# Antibody Fv variants against mouse Rbm12b1

The target is RNA-binding protein 12B-A (Rbm12b1) from Mus musculus.

Target sequence: FYVHLKNLSLNTNKRDLRNLFRDTDLTNDQIKFVYKDERRTRYAFVMFKNQKDYNTALGLHKTVLQYRPVLIDPVSR

Starting Fv, numbered sequentially along each chain: VH: QVQLVQSGAEVKKPGASVKVSCKGSGYTFLDYFMHWVRQAPGQRLEWIGEINPTSGWTRYNQKFKGRVTLTVDISASTAYMELSSLRSEDTAVYYCARDEGYYDAFDIWGQGTLVTVSS VL: DVVMTQSPLSLPVTPGEPASISCRSSQSLVWSDDNTYLNWYLQKPGQSPQLLIYGVSNRFSGVPDRFSGSGSGTDFTLKISRVEAEDVGVYYCMQGKREPYTFGQGTKVEIK

In silico complex, binder last:
Amino acid sequence: FYVHLKNLSLNTNKRDLRNLFRDTDLTNDQIKFVYKDERRTRYAFVMFKNQKDYNTALGLHKTVLQYRPVLIDPVSR
Amino acid sequence: QVQLVQSGAEVKKPGASVKVSCKGSGYTFLDYFMHWVRQAPGQRLEWIGEINPTSGWTRYNQKFKGRVTLTVDISASTAYMELSSLRSEDTAVYYCARDEGYYDAFDIWGQGTLVTVSS
Amino acid sequence: DVVMTQSPLSLPVTPGEPASISCRSSQSLVWSDDNTYLNWYLQKPGQSPQLLIYGVSNRFSGVPDRFSGSGSGTDFTLKISRVEAEDVGVYYCMQGKREPYTFGQGTKVEIK
Repeated sequence: FYVHLKNLSLNTNKRDLRNLFRDTDLTNDQIKFVYKDERRTRYAFVMFKNQKDYNTALGLHKTVLQYRPVLIDPVSR
Repeated sequence: QVQLVQSGAEVKKPGASVKVSCKGSGYTFLDYFMHWVRQAPGQRLEWIGEINPTSGWTRYNQKFKGRVTLTVDISASTAYMELSSLRSEDTAVYYCARDEGYYDAFDIWGQGTLVTVSS
Repeated sequence: DVVMTQSPLSLPVTPGEPASISCRSSQSLVWSDDNTYLNWYLQKPGQSPQLLIYGVSNRFSGVPDRFSGSGSGTDFTLKISRVEAEDVGVYYCMQGKREPYTFGQGTKVEIK
């Protein structure tokens, strides 16, 4: 179960995302920041191991993190 | 309200250096890459490089490698571009520009700083 | 480097008439994220450039809807449906796919 995080601050790290998703069972290996030619983007992918955590994460759509509303979209195949 | 304000025009001799400042206001300075772009008289816009103000990570157009240094002063919300070993062909208007972060589009530009290099 | 080529380089227009500017890139501007990194700027006389269109077709905040962008891959178009006097200046396309970021030559739009 993957979500696509958008509009992240360039300051956001994996600890910040674990705190955002603190009601889920999330570890650092489930978080991948997106880079374009070694340049940090405002995108990340997060994998959730179960439907409950995935639904919890989607429910945090537009939560403000570091002054930006984080957009959380389901990943379609 | 979101602005980039640059330092004033400079006149330099060949071989000198110039340091242009760019102060950001009305937005979270650390949350956006800053780019530098120049425009020589009658020429197209030319990308110089970029800096991530949070980490200090930089990337430069190879045309300027070895002569350009980008830095930031976080406490002053100010970016700097220093260009050394100036030549007459470096005469241009130099702009700072903020990266919106999605399509690498430059959404806010400074007013420009004319640098004139003449003997 | 990705070469950006605009045509025409000079575009005299009558107010109220449409205008169209072409931009071609030497390689596809589509990145592996399926986004197309093509942006348009207007530099009005005596001013710095301002963003008009990002990601091919998205109007930047405050840009009138008479401006539209289209295209794909390597061929892109900026259209102005009804040119107004404040639209004069030099229009640039730019690729943001890979460094060095590169601009087209510019298209000077002026009232004839």

All structures and outcomes here come from computational prediction and scoring of the interface, and none has been checked by experiment.

## Heavy-chain aspartates and the target's basic residues

Heavy Asp104Trp, in CDR-H3, is far inferior by the score to the starting design, which is the first parent. The aspartate forms salt bridges with target Lys36 and Arg39, whereas the tryptophan variant cannot be placed reliably on the target. A bulky, neutral ring probably suits these positive side chains poorly, and Asp104 stays.

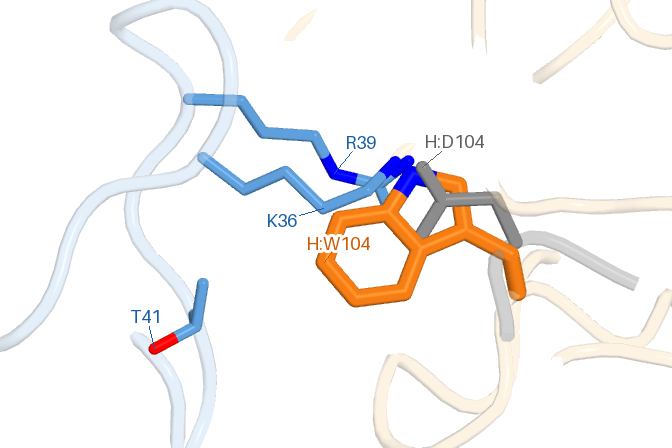
Heavy Asp104Trp with target Lys36, Arg39 and Thr41, showing the old side chain in gray, the new one in orange and target residues in blue. Dashes in these pictures mark polar contacts in a single prediction; the description keeps to bonds found in a majority of the models.

In CDR-H1, heavy Asp31Thr also scores as far inferior to the parent. Asp31 makes salt bridges with target Arg42 and Arg68, lies against Ser9, and hydrogen-bonds to Ser9 and the Leu10 backbone, while its own backbone bonds to Arg42. Threonine yields no dependable model of the complex. Losing the charge that pairs with the arginines is a likely cause.

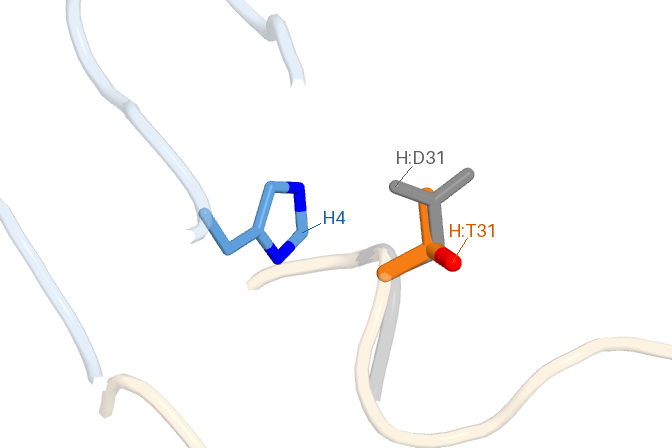
Heavy Asp31Thr with target His4, the old binder superimposed on the new pose.

## CDR-H2, CDR-H1 and the target loops

Heavy Thr54Gly, in CDR-H2, is far superior by the score and becomes the parent. Threonine rests against target Asn11 and hydrogen-bonds to it, while glycine only grazes that residue. The hydrogen bond from heavy Tyr32 to target Arg68 disappears too, so the contacts do not explain the gain. Glycine may relieve crowding or let the loop adopt a more comfortable turn.

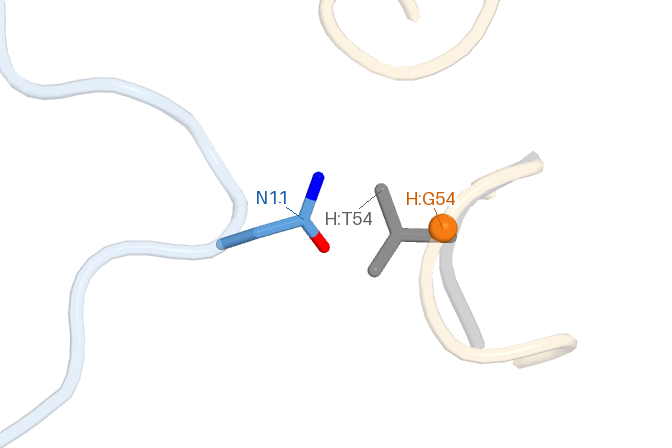
Heavy Thr54Gly beside target Asn11.

With heavy Arg59Thr, also in CDR-H2, the score is far inferior to that of the new parent. Arg59 hydrogen-bonds to the backbone of target Asp37 and lies against target Arg39 despite their shared positive charge. Threonine would remove that repulsion, yet the variant's placement becomes uncertain. The arginine's reach may be worth more than its charge costs, and it is retained.

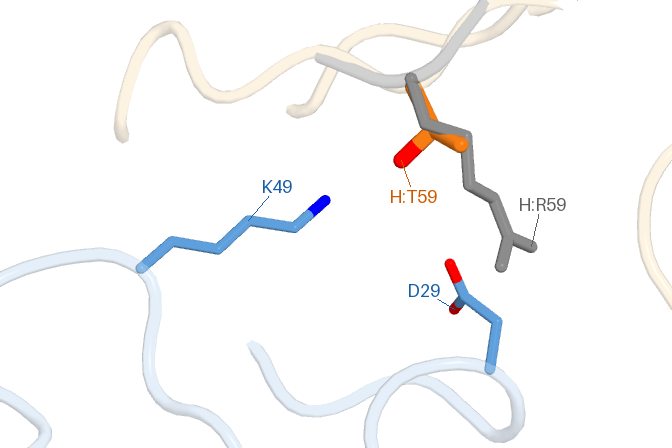
Heavy Arg59Thr with target Asp29 and Lys49, the old binder superimposed on the new pose.

Heavy Phe33Tyr, in CDR-H1, is slightly superior by the score and is carried forward. Both rings sit against target Leu10 and Arg39, and tyrosine adds a hydrogen bond to the backbone of target Arg40. The small gain plausibly comes from adding a hydroxyl while preserving the aromatic fit.

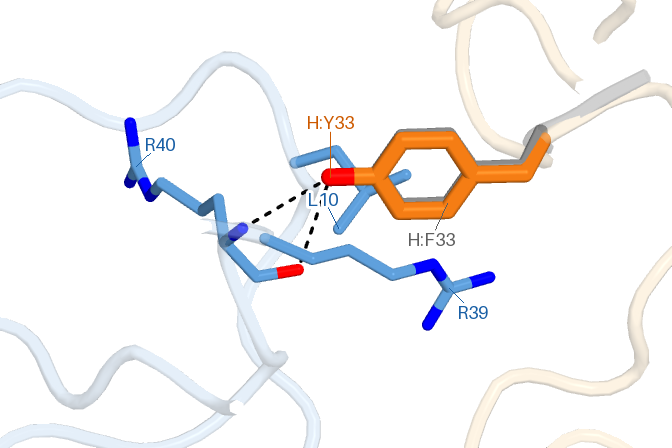
Heavy Phe33Tyr with target Leu10, Arg39 and Arg40.

## CDR-L3 together with the heavy-chain loops

The double mutation heavy Asp31Trp/light Lys97Ser is inferior to the parent by the score, and neither change is kept. Tryptophan contacts target Ser9, Gln66 and Tyr67 and makes backbone hydrogen bonds with Leu10 and Arg42, but it gives up the salt bridges to Arg42 and Arg68 and the hydrogen bond to Ser9. In CDR-L3, Ser97 preserves the backbone hydrogen bond to target Lys36.

Elsewhere, heavy Asn52 gains contacts with target Leu10 and Asn11, and heavy Tyr33 with Arg40. Heavy Arg59 loses its bond to target Asp37 and its packing against Arg39, and heavy Asp104 loses its bridge to Lys36. The added surface seems a poor trade for the lost charge pairs, although the two mutations cannot be judged separately.

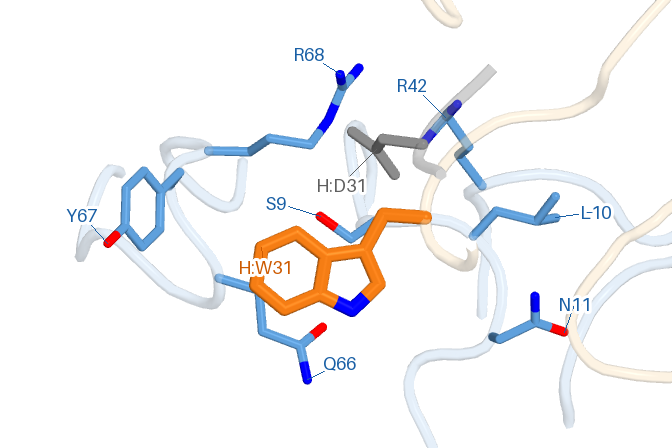
Heavy Asp31Trp with target Ser9, Leu10, Asn11, Arg42, Gln66, Tyr67 and Arg68.

Light Lys97Thr/Glu99Tyr, both in CDR-L3, scores about level with the parent, which stays in place. Glu99 hardly reaches target Asp37, whereas tyrosine presses against it and hydrogen-bonds to target Arg39. Thr97, however, loses the backbone bond to target Lys36. Heavy Arg59 trades its contact with target Arg39 for a salt bridge to Asp37, and heavy Tyr32 regains its bond to target Arg68. The gains and losses may simply cancel.

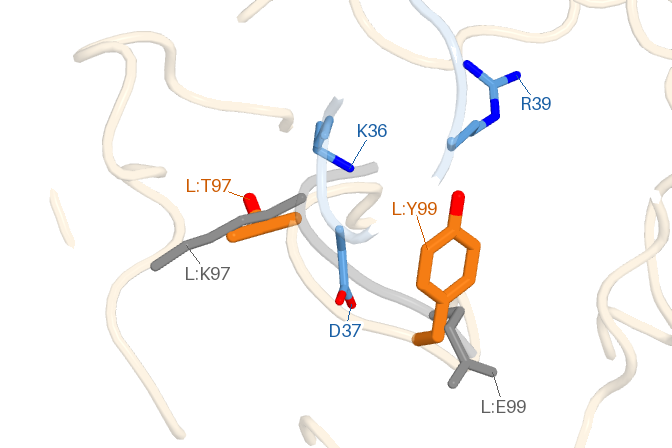
Light Lys97Thr/Glu99Tyr with target Lys36, Asp37 and Arg39.

By the score, heavy Arg59Asp/light Lys97Thr is inferior to the parent and is set aside. An acid might seem a good neighbor for target Arg39, but Asp59 makes no consistent target contact, forfeiting the arginine's bond to the Asp37 backbone and its packing against Arg39. This time light Thr97 holds the backbone bond to target Lys36. New contacts from heavy Trp57, Glu100 and Tyr102 to target Glu38, Arg42 and Arg68, respectively, do not make up the difference. Together with Arg59Thr, this suggests that short side chains at heavy 59 lack the necessary reach.

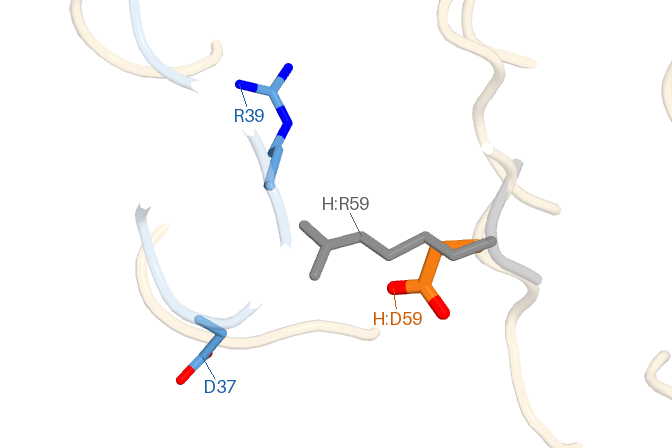
Heavy Arg59Asp with target Asp37 and Arg39.

Heavy Glu100Ser/light Lys97Gln earns a superior score, and both mutations enter the parent. In CDR-H3, Glu100 only brushes target Arg42, and serine has no persistent target contact. Light Gln97 makes the same backbone bond to target Lys36 as lysine. The visible gain lies in CDR-L1, where Trp31 and Asp33 now meet target Tyr43, with Asp33 also hydrogen-bonding to it. A small shift in how the Fv sits could explain the improvement, but neither mutation can be credited alone.

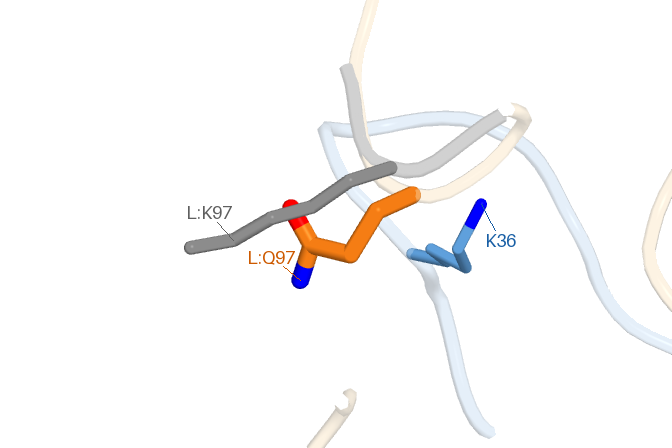
Light Lys97Gln beside target Lys36.

## Around target Asn11, Arg39 and Tyr43

Heavy His35Arg/light Asp33Val, in CDR-H1 and CDR-L1, is far inferior to the parent by the score. His35 sits at the edge of contact with target Arg39, and light Asp33 touches and hydrogen-bonds to target Tyr43. The variant has no trustworthy pose. Arginine could bring bulk and repulsion near Arg39, and valine's side chain cannot hydrogen-bond, so either or both may be responsible.

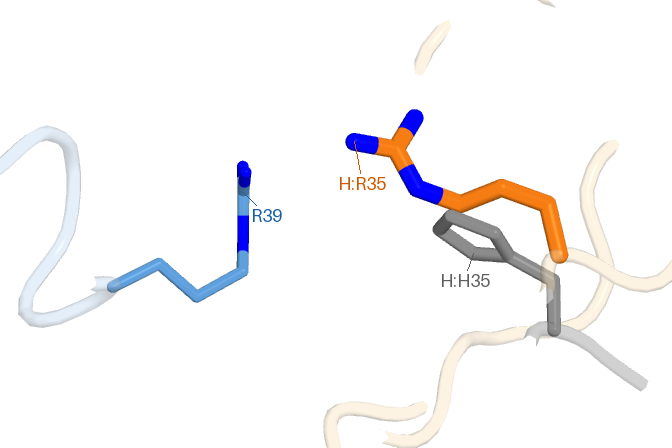
Heavy His35Arg beside target Arg39.

Heavy Leu30Asn, in CDR-H1, leaves the score essentially unchanged and is not adopted. Leucine and asparagine both hydrogen-bond to target Asn11 through their backbone, which probably explains why the side chain matters little.

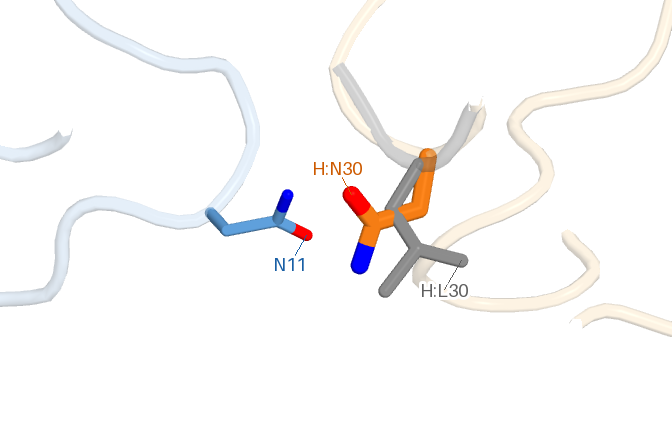
Heavy Leu30Asn beside target Asn11.

Heavy Leu30Asp likewise scores on a par with the parent, so leucine remains. The backbone bond to target Asn11 persists. Heavy Asp31 and Tyr32 gain contacts with target Arg68, while light Asp33 loses its packing against target Tyr43. An extra negative charge here appears to bring no net benefit.

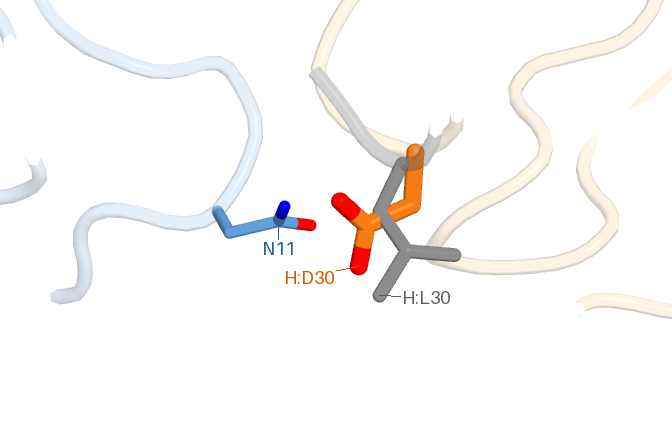
Heavy Leu30Asp beside target Asn11.

The score for heavy Tyr33Trp, in the same loop, is far inferior to the parent's. Tyrosine fits against target Leu10 and Arg39 and bonds to the Arg40 backbone, but with tryptophan the prediction settles on no reliable arrangement. Phenylalanine also lacks the hydroxyl and costs only a little, so the size or shape of the indole is the likelier problem.

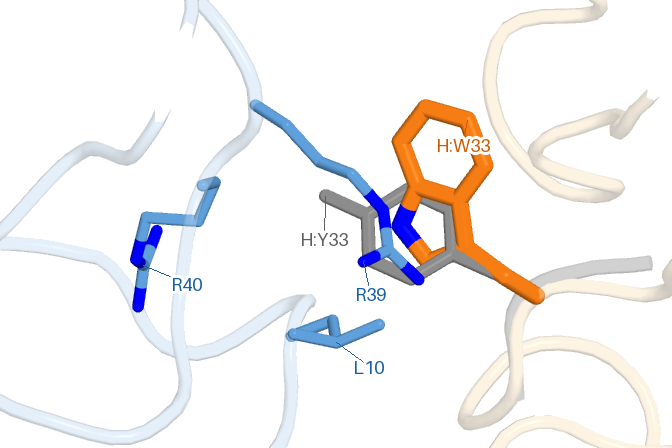
Heavy Tyr33Trp with target Leu10, Arg39 and Arg40.

Heavy Asp104Glu, in CDR-H3, is inferior by the score, and the parent stands. Glutamate keeps the salt bridges to target Lys36 and Arg39. However, light Trp31 and Asp33 lose their contacts with target Tyr43, while light Trp31 picks up target Tyr35 and heavy Tyr33 packs against target Arg40. The extra methylene may preserve the charge pairing at the cost of shifting the light chain.

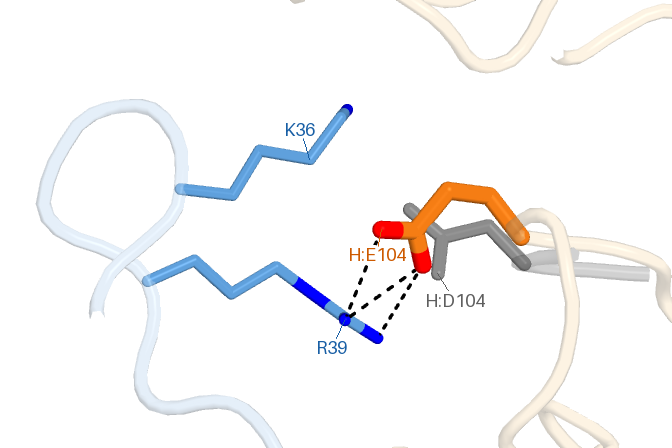
Heavy Asp104Glu with target Lys36 and Arg39.

## The whole interface

The best design carries heavy Phe33Tyr/Thr54Gly/Glu100Ser and light Lys97Gln. It is far superior to the start by the score, and its interface is predicted with moderate confidence.

Final Fv: VH: QVQLVQSGAEVKKPGASVKVSCKGSGYTFLDYYMHWVRQAPGQRLEWIGEINPGSGWTRYNQKFKGRVTLTVDISASTAYMELSSLRSEDTAVYYCARDSGYYDAFDIWGQGTLVTVSS VL: DVVMTQSPLSLPVTPGEPASISCRSSQSLVWSDDNTYLNWYLQKPGQSPQLLIYGVSNRFSGVPDRFSGSGSGTDFTLKISRVEAEDVGVYYCMQGQREPYTFGQGTKVEIK

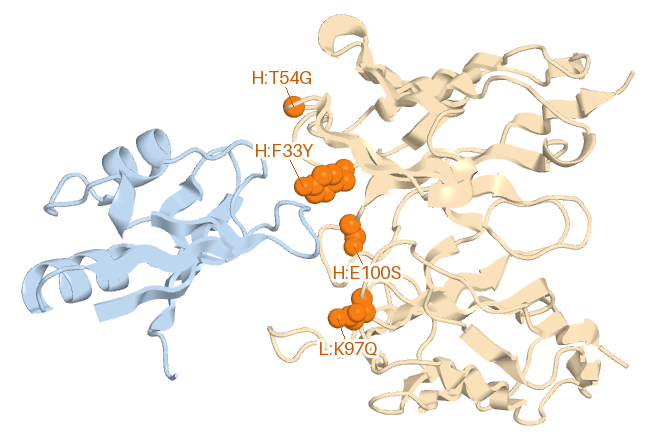
The whole final complex, with the target in pale blue, the binder in pale orange and side chains that differ from the start as orange spheres.

The predictions favor a binder that meets this target's basic loops with well-placed acids. Heavy Asp31 pairs with target Arg42 and Arg68, and heavy Asp104 with Lys36 and Arg39, where aspartate is preferred even over glutamate. Heavy Glu50, Trp57 and Asp99 also surround target Arg39, and light Trp31, Tyr37 and Gly96 hold target Lys36, though no variant tests these positions.

Around that core, the predictions favor tyrosine at heavy 33, glycine at heavy 54 and arginine at heavy 59. Heavy Ser100 and light Gln97 are favored as a pair, accompanied by CDR-L1 contact with target Tyr43. Heavy 30 works through its backbone and tolerates leucine, asparagine or aspartate. The changes to avoid are neutral replacements for the key aspartates, tryptophan at heavy 33, short side chains at heavy 59, and heavy Arg35 combined with light Val33.